Substitutions at the interface of a nanobody with a MazG-like protein

A phenylalanine stood out among the charged, polar and aliphatic side chains of the helical site examined here. It belonged to the target, a MazG-like family protein from Clostridiaceae, and the binder facing it was a nanobody of 117 residues. All structures and outcomes were computed, not measured, with each substitution's effect inferred from the predicted interface.

Target sequence: MFSSDELNILDNIKLIENYKAFLLSSVADLFTSMAKGNKSSTDEIIDELSEIIILSYMLGRRLGISFSEIDDKIVKKLKLGLLKEETDTQYQDCAKLISYIKEGREV

Starting nanobody: QVQLVESGGGLVQPGGSLRLSCAASRSLAAFSELGWYRQAPGKERESVASHLLLGRTEYADSVKGRFTISRDNAKNTVYLQMNSLKPEDTAVYYCTTRKPLRTDLSWGQGTQVTVSS

In silico complex, binder last:
Amino acid sequence: MFSSDELNILDNIKLIENYKAFLLSSVADLFTSMAKGNKSSTDEIIDELSEIIILSYMLGRRLGISFSEIDDKIVKKLKLGLLKEETDTQYQDCAKLISYIKEGREV
Amino acid sequence: QVQLVESGGGLVQPGGSLRLSCAASRSLAAFSELGWYRQAPGKERESVASHLLLGRTEYADSVKGRFTISRDNAKNTVYLQMNSLKPEDTAVYYCTTRKPLRTDLSWGQGTQVTVSS
Repeated sequence: MFSSDELNILDNIKLIENYKAFLLSSVADLFTSMAKGNKSSTDEIIDELSEIIILSYMLGRRLGISFSEIDDKIVKKLKLGLLKEETDTQYQDCAKLISYIKEGREV
Repeated sequence: QVQLVESGGGLVQPGGSLRLSCAASRSLAAFSELGWYRQAPGKERESVASHLLLGRTEYADSVKGRFTISRDNAKNTVYLQMNSLKPEDTAVYYCTTRKPLRTDLSWGQGTQVTVSS
């Protein structure tokens, strides 16, 4: 008979495997949607991007990584991007995303 | 996108059994929900059975104890074992899948099940 702790560990391992498969599938679906060009809706691409983002946080949480630890690292990497990116487009994208994250995510 | 192809429908006498199969065009691991719906003549589609995360299954009250949903990941196939069939089970049966964090379903073409003496 498994203890409560052993059953929780087994469920967590299964959930990690599910999230890995879902994440991989969502990336494949995104690239497939992008390859279709005009035959794919913007809503479908937004769904796929949002799934990738959500599943990344959910997988992190199952691995013992808090959402704030991920967000802190995201901001740190974006700040490095302001220093290292060679194009104005890449710089502007990093700056805009930093600003968006810091100002809150309101509609 | 996923294509779903059902098979195994047919004519059966009351009290009989059928097993429906649903071949998926991609790994079942891509989906958070696998399911079966049915639509009887003049009625709306209704959920019959669902296979959810962590092996959880749900059934319509009308089929509990008689129907069993299962999956074979190696074959990318979902099954519905239907036992003790009743005339009320007569319907077109549809295989469904749902991607994680979505509300919309993907649907197969359906397979006719007719329970008649």

Numbering ran sequentially along each chain and followed no antibody scheme. In the starting model, that phenylalanine, target F22, met binder S32 of CDR1, L53 of CDR2 and P100 of CDR3, while binder R26 and K99 formed salt bridges with target D29. Each step altered the best design so far, and substitutions were carried forward only where stated.

Step 1. L54->V shortened a CDR2 leucine that only grazed target D11 and K14. Set against the starting design, the variant was indistinguishable in predicted binding. Valine packed against both residues, but this closer fit apparently brought little on its own.

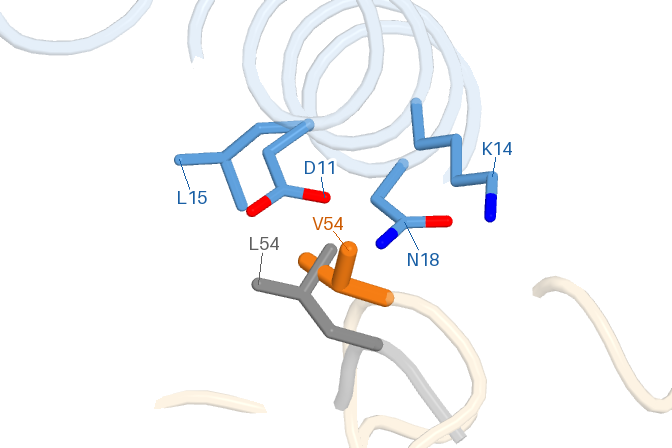
L54->V beside target D11, K14, L15 and N18, with the old side chain in gray, the new one in orange and target residues in blue. Only one of the repeated predictions is pictured each time, with dashes for its possible hydrogen bonds; some don't hold up in repeat predictions, and the text doesn't count them.

Step 2. S32->A removed the hydroxyl from a CDR1 serine that rested against target F22. Modelled with the target, the variant seemed a weaker binder. It could not be placed reliably, so no contacts explained the loss, although the hydroxyl may have helped in this version of the interface.

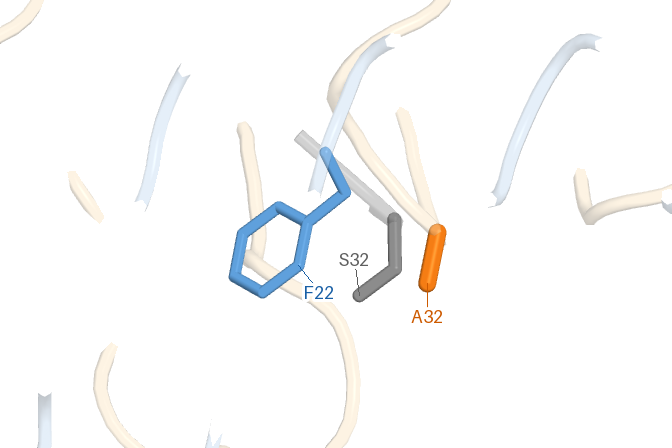
S32->A next to target F22.

Step 3. R102->G removed a CDR3 side chain that lay against target D47 and E51 and formed a salt bridge with the latter. The predicted verdict was a large loss. No dependable arrangement of the complex emerged. Losing a positive charge at this acidic patch was a likely cause, and glycine may also have loosened the loop.

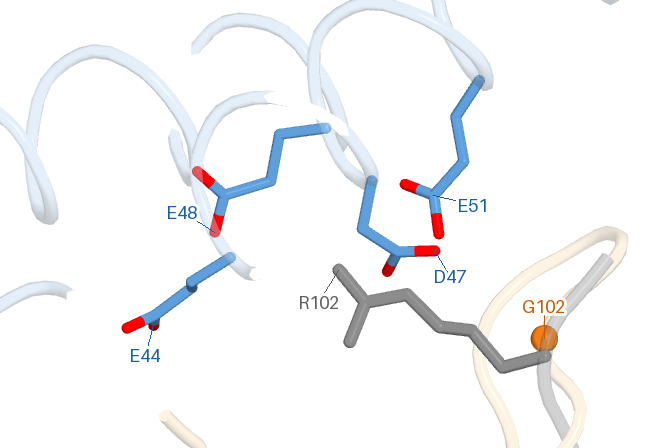
R102->G facing target E44, D47, E48 and E51.

Step 4. A29->S + R102->I changed a CDR1 alanine that brushed target A21 and F22, along with the arginine paired with target E51. Predicted affinity was severely compromised. The binder's placement was again uncertain. Read with step 3, the result suggested that hydrophobic bulk could not replace arginine, although the serine may have contributed.

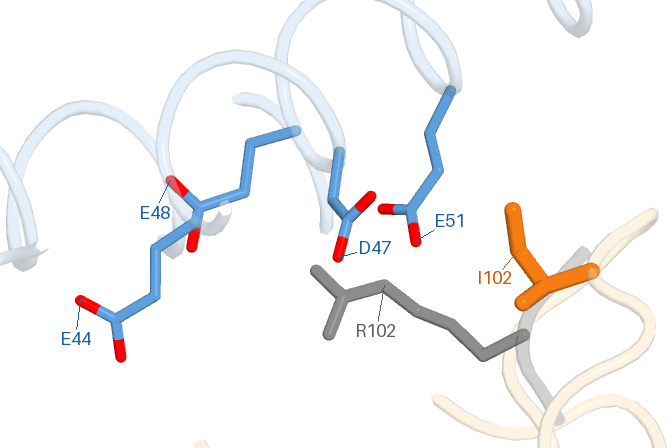
R102->I opposite target E44, D47, E48 and E51.

Step 5. L54->V + G55->D altered the leucine grazing target D11 and K14 and an adjacent glycine with no persistent target contact. The pair was computed to stabilize the complex and was carried forward. Binder V54 packed against D11 and K14, while D55 formed a salt bridge with K14. Since valine alone had been neutral, the gain probably came from the new charge pair, possibly in cooperation with the valine.

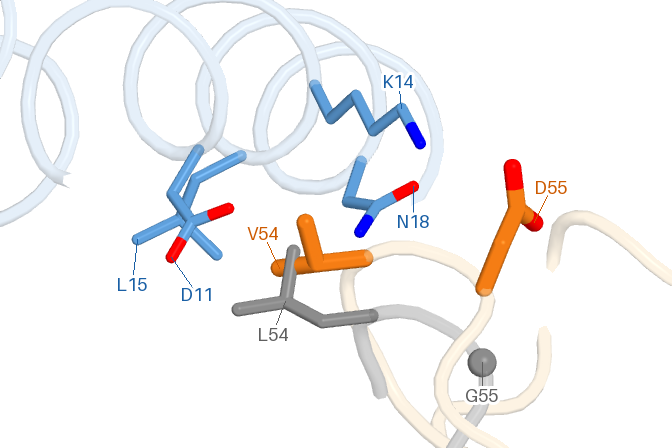
L54->V + G55->D with target D11, K14, L15 and N18.

Step 6. L52->G removed a CDR2 side chain that had no lasting contact with the target. In predicted binding, the variant was superior to the best design so far and replaced it. Glycine made no steady contact either, but the backbone of binder V54 gained a hydrogen bond to target N18, binder R56 formed a salt bridge with target D11, and binder R102 gained packing against target E51. Less bulk or more backbone freedom plausibly let CDR2 settle against the helix.

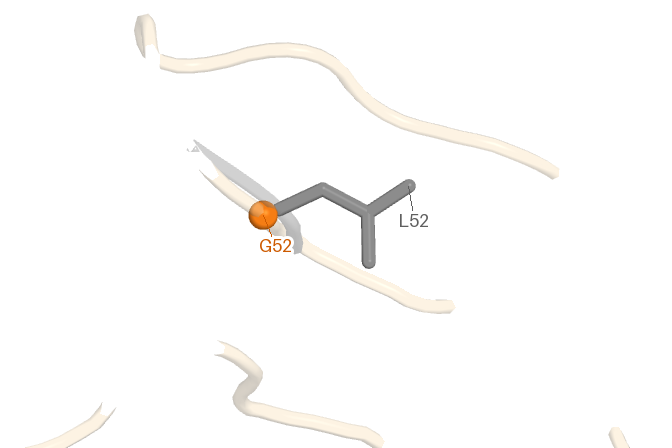
L52->G, with no target residue near enough to be drawn.

Step 7. S32->A + R56->K changed the serine on target F22 and the arginine paired with target D11. Compared with the best design so far, the variant showed much the same computed binding. Alanine still packed against F22, whereas lysine lost the salt bridge. Unless the two effects cancelled, neither the hydroxyl nor that bridge seemed essential in this background, despite the result of step 2.

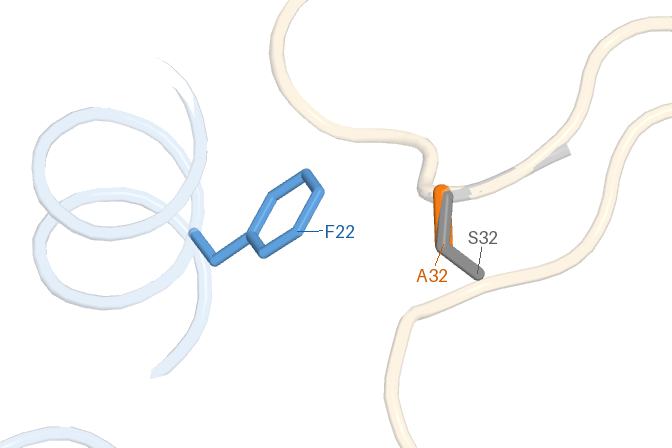
S32->A beside target F22.

Step 8. L53->I moved the branch point of a CDR2 side chain lying against target N18 and F22. In the modelled complex, the variant seemed no different as a binder. Isoleucine kept the F22 contact, while packing on N18 and the bridge from binder R56 to target D11 lapsed. Hydrophobic cover for the aromatic ring was apparently what mattered most here.

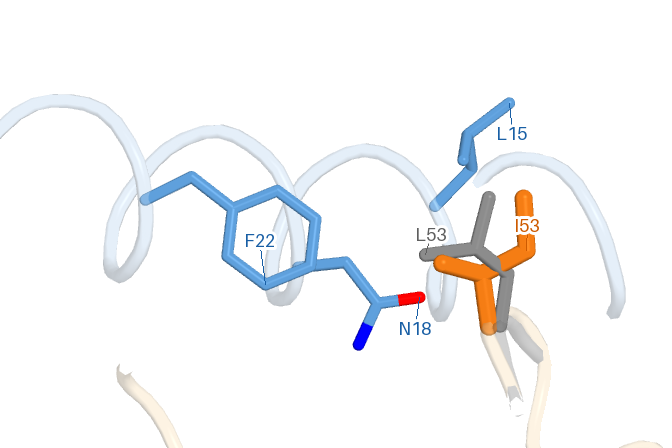
L53->I among target L15, N18 and F22.

Step 9. A29->G trimmed the alanine that lightly touched target A21 and F22. The computed verdict was neutral. Glycine remained just as marginal, as might be expected at the rim of an interface, and a new salt bridge from binder R102 to target E44 brought no evident benefit.

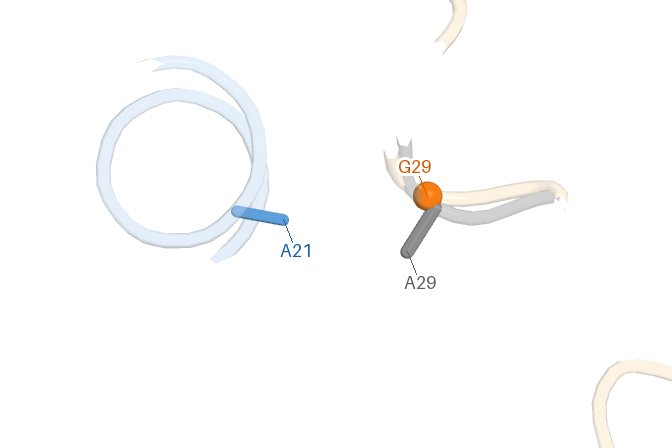
A29->G near target A21.

Step 10. A30->D + L101->F replaced a CDR1 alanine that skimmed target F22 and S25 and a CDR3 leucine packed against target E51 and I54. Predicted affinity improved, and both substitutions were kept. Binder D30 settled against S25, while F101 lay on target I54 and L55. The larger ring plausibly suited these two aliphatic side chains, but the gain could not be assigned to either substitution alone.

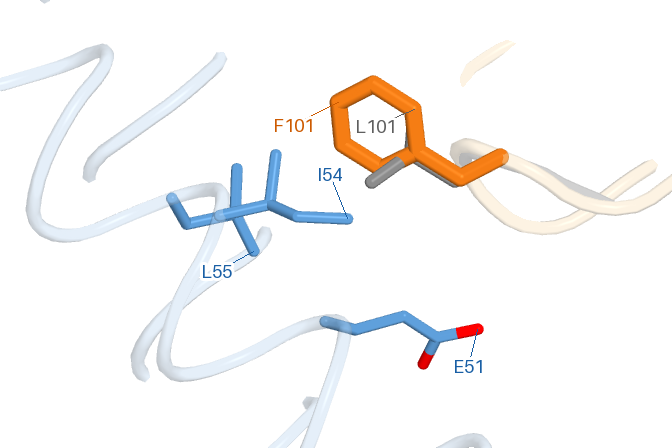
L101->F with target E51, I54 and L55.

Step 11. L53->S + D55->Q changed the leucine on target N18 and F22 and the aspartate paired with target K14. The combination was predicted to destabilize the complex greatly. Binder S53 made a backbone hydrogen bond to N18 but left F22, and Q55 found no steady partner. Binder V54 lost its packing on target D11 and its hydrogen bond to N18, and R56 lost its bridge to D11. Removing hydrophobic cover and charge together probably unseated much of CDR2.

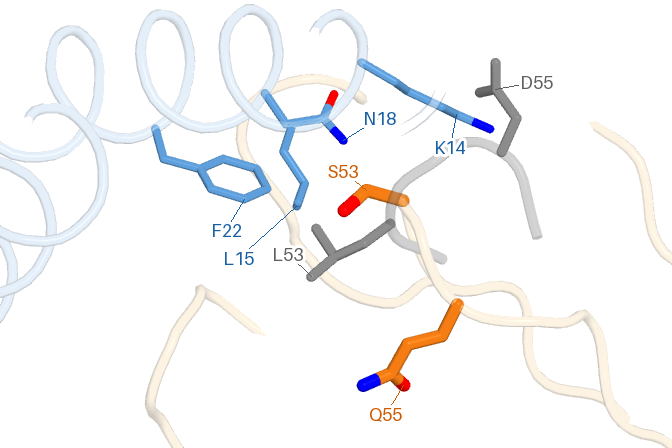
L53->S + D55->Q beside target K14, L15, N18 and F22.

Step 12. E58->Y + F101->L altered a CDR2 glutamate without a regular target partner and the phenylalanine on target I54 and L55. In expected binding, the variant was inferior to the best design so far. Tyrosine stayed out of steady contact, and leucine returned to target E51 and I54. Losing the L55 contact was a plausible cause, although an indirect effect of the tyrosine could not be excluded.

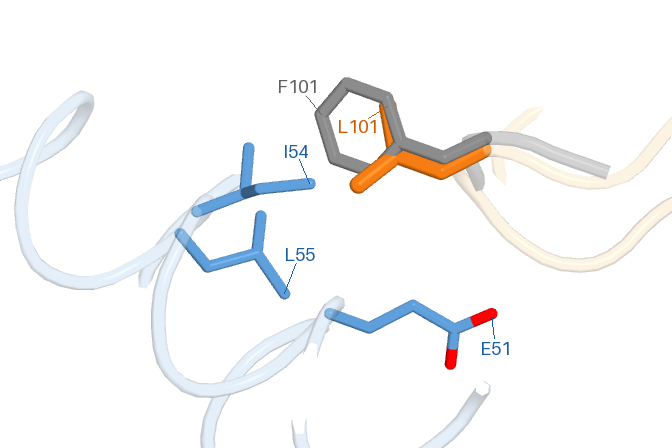
F101->L next to target E51, I54 and L55.

Step 13. D30->T + D55->V replaced two aspartates, the first resting on target S25 and the second paired with target K14. Against the best design so far, predicted binding proved far inferior. Threonine retained the S25 contact, but V55 had no stable partner. Binder S32 left target F22, and V54 lost its packing on target D11 and its hydrogen bond to target N18, though binder R26 gained a hydrogen bond to S25. As in step 11, the missing K14 bridge was a likely contributor.

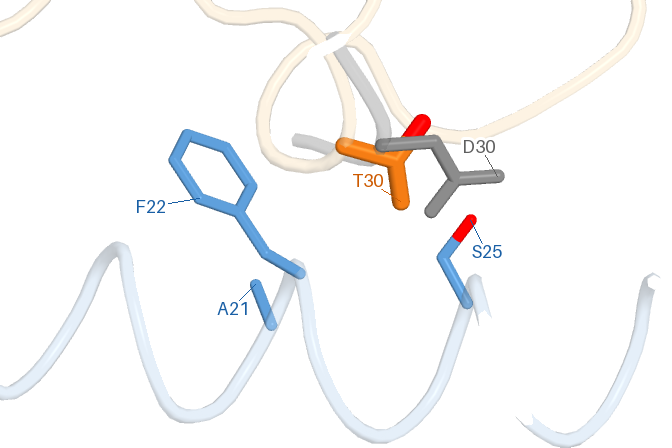
D30->T near target A21, F22 and S25.

Step 14. F101->N + R102->D changed the ring on target I54 and L55 and the arginine that lay against target D47 and paired with E51. Once modelled, the variant appeared a much weaker binder. Its position on the target was unresolved. A polar amide would probably suit the hydrophobic pair poorly, and the acidic patch would be expected to repel aspartate.

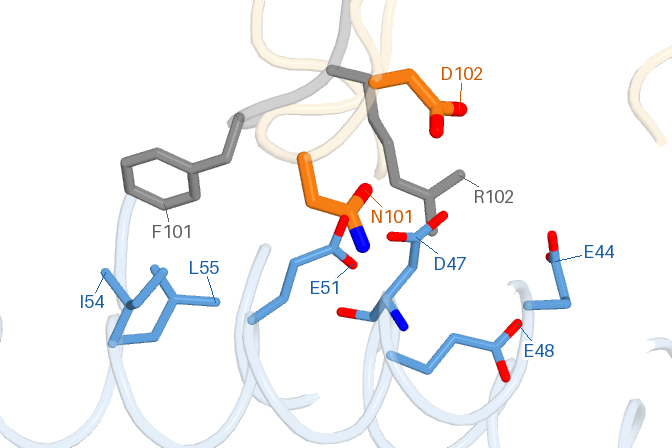
F101->N + R102->D laid onto the earlier design's pose, with target E44, D47, E48, E51, I54 and L55.

Step 15. D55->Y + F101->L replaced the partner of target K14 and the ring covering target I54 and L55. The prediction was a heavy loss. No trustworthy set of contacts was obtained. The decline exceeded that of step 12, which shared F101->L, hinting again at the value of a negative charge at binder position 55.

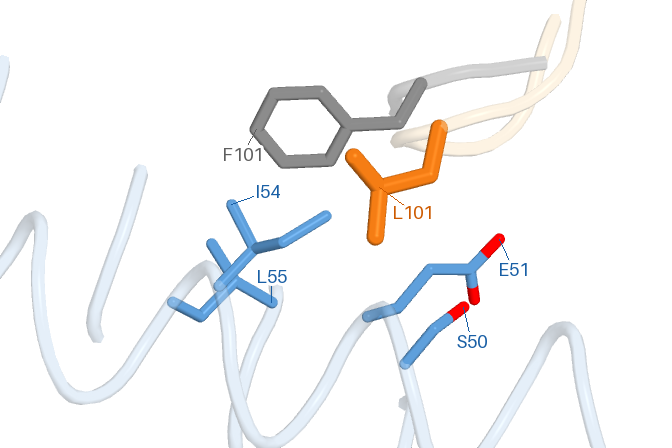
F101->L superimposed on the earlier design's pose, with target S50, E51, I54 and L55.

Step 16. F31->Y + V54->L changed a CDR1 phenylalanine that grazed target F22 and the valine that packed against target D11, K14 and L15 while its backbone bonded to N18. Computed affinity was compromised. Tyrosine remained peripheral, and leucine kept all three packing contacts, but the hydrogen bond disappeared, as did the bridge from binder R56 to target D11. The longer side chain may have shifted the loop as remodelled since step 1, though its effect was not isolated.

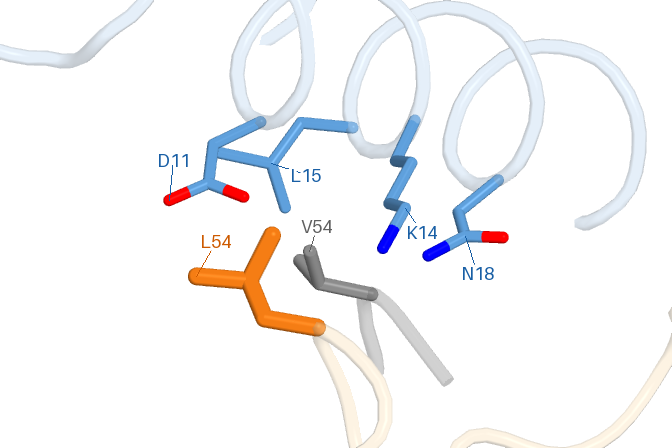
V54->L among target D11, K14, L15 and N18.

Step 17. D30->Q + L53->N put amides in place of the aspartate on target S25 and the leucine on target N18 and F22. The modelled outcome was a strongly destabilized complex. Binder Q30 only brushed F22 and S25, and N53 scarcely reached N18 and F22. The hydrogen bond of binder V54 and the salt bridge of R56 were also lost. Together with steps 8 and 11, this suggested that binder position 53 needed a hydrophobic side chain.

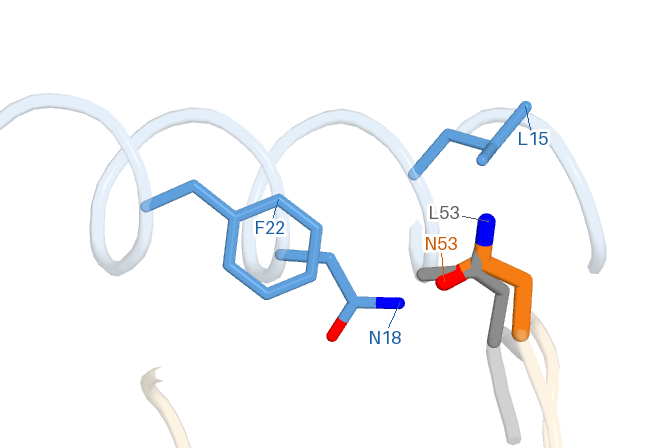
L53->N facing target L15, N18 and F22.

Step 18. P100->G replaced the CDR3 proline that sat against target F22. For binding the target, the variant was predicted to be far inferior to the best design so far. Glycine made only glancing contact with target F22 and E51, and binder V54 lost its hydrogen bond to target N18. New hydrogen bonds from binder R26 and K99 to target S25, and packing of F101 on target Y19, did not compensate. Proline probably supplied both a nonpolar surface and a stiff backbone.

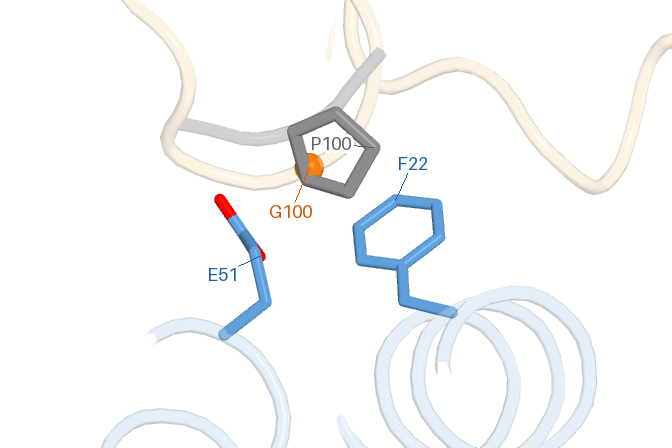
P100->G with target F22 and E51.

Step 19. R26->L + D30->K changed the CDR1 arginine paired with target D29 and the aspartate on target S25. Set beside the best design so far, the variant had weaker predicted binding. Leucine made no sustained contact, while lysine packed against S25 and took over the bridge to D29. Binder R56 also lost its bridge to target D11. Moving the positive charge along the loop apparently did not reproduce the original arrangement.

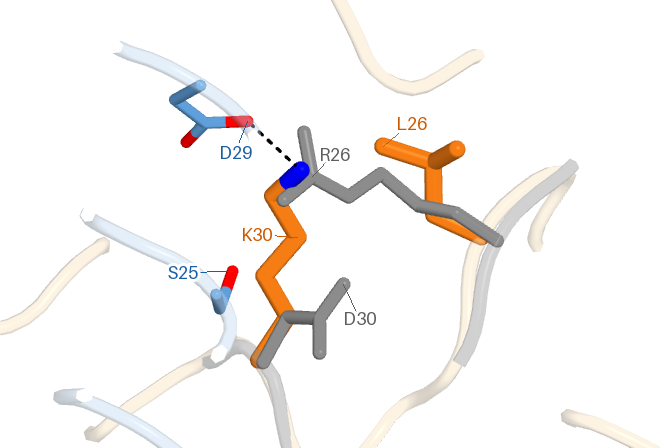
R26->L + D30->K near target S25 and D29.

The best design overall was that of step 10, which carried A30->D + L52->G + L54->V + G55->D + L101->F. Its interface was modelled with confidence, and its predicted binding was far better than that of the starting nanobody.

Final nanobody: QVQLVESGGGLVQPGGSLRLSCAASRSLADFSELGWYRQAPGKERESVASHGLVDRTEYADSVKGRFTISRDNAKNTVYLQMNSLKPEDTAVYYCTTRKPFRTDLSWGQGTQVTVSS

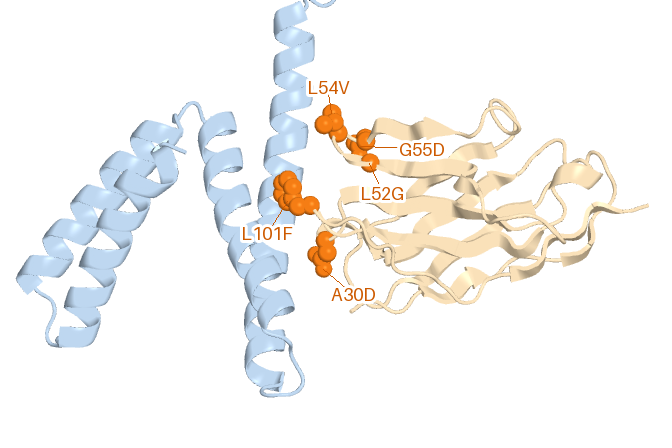
The whole final complex, with the target in pale blue, the binder in pale orange and the side chains that differ from the start as orange spheres.

The predictions favored a binder that covered target F22 with nonpolar side chains and matched the charges on either side. At the center, this meant proline at binder position 100 and leucine or isoleucine at 53, with serine the safer choice at 32. In CDR2, they favored aspartate at 55 for target K14, valine at 54 with its backbone bonded to target N18, and glycine at 52, which seemed to act through loop shape. In CDR3, they favored arginine at 102 for target D47 and E51, and phenylalanine at 101 for target I54 and L55. Binder R26 and K99 faced target D29, and binder D30 rested on target S25. The preferences at 26, 30, 55 and 101 rested on paired substitutions, and K99 was never varied.

The predictions disfavored removing the arginine at 102 or the proline at 100, as well as combinations that made position 53 polar or took the charge from 55. Additional contacts, such as those to target E44 or Y19, did not by themselves signal stronger predicted binding.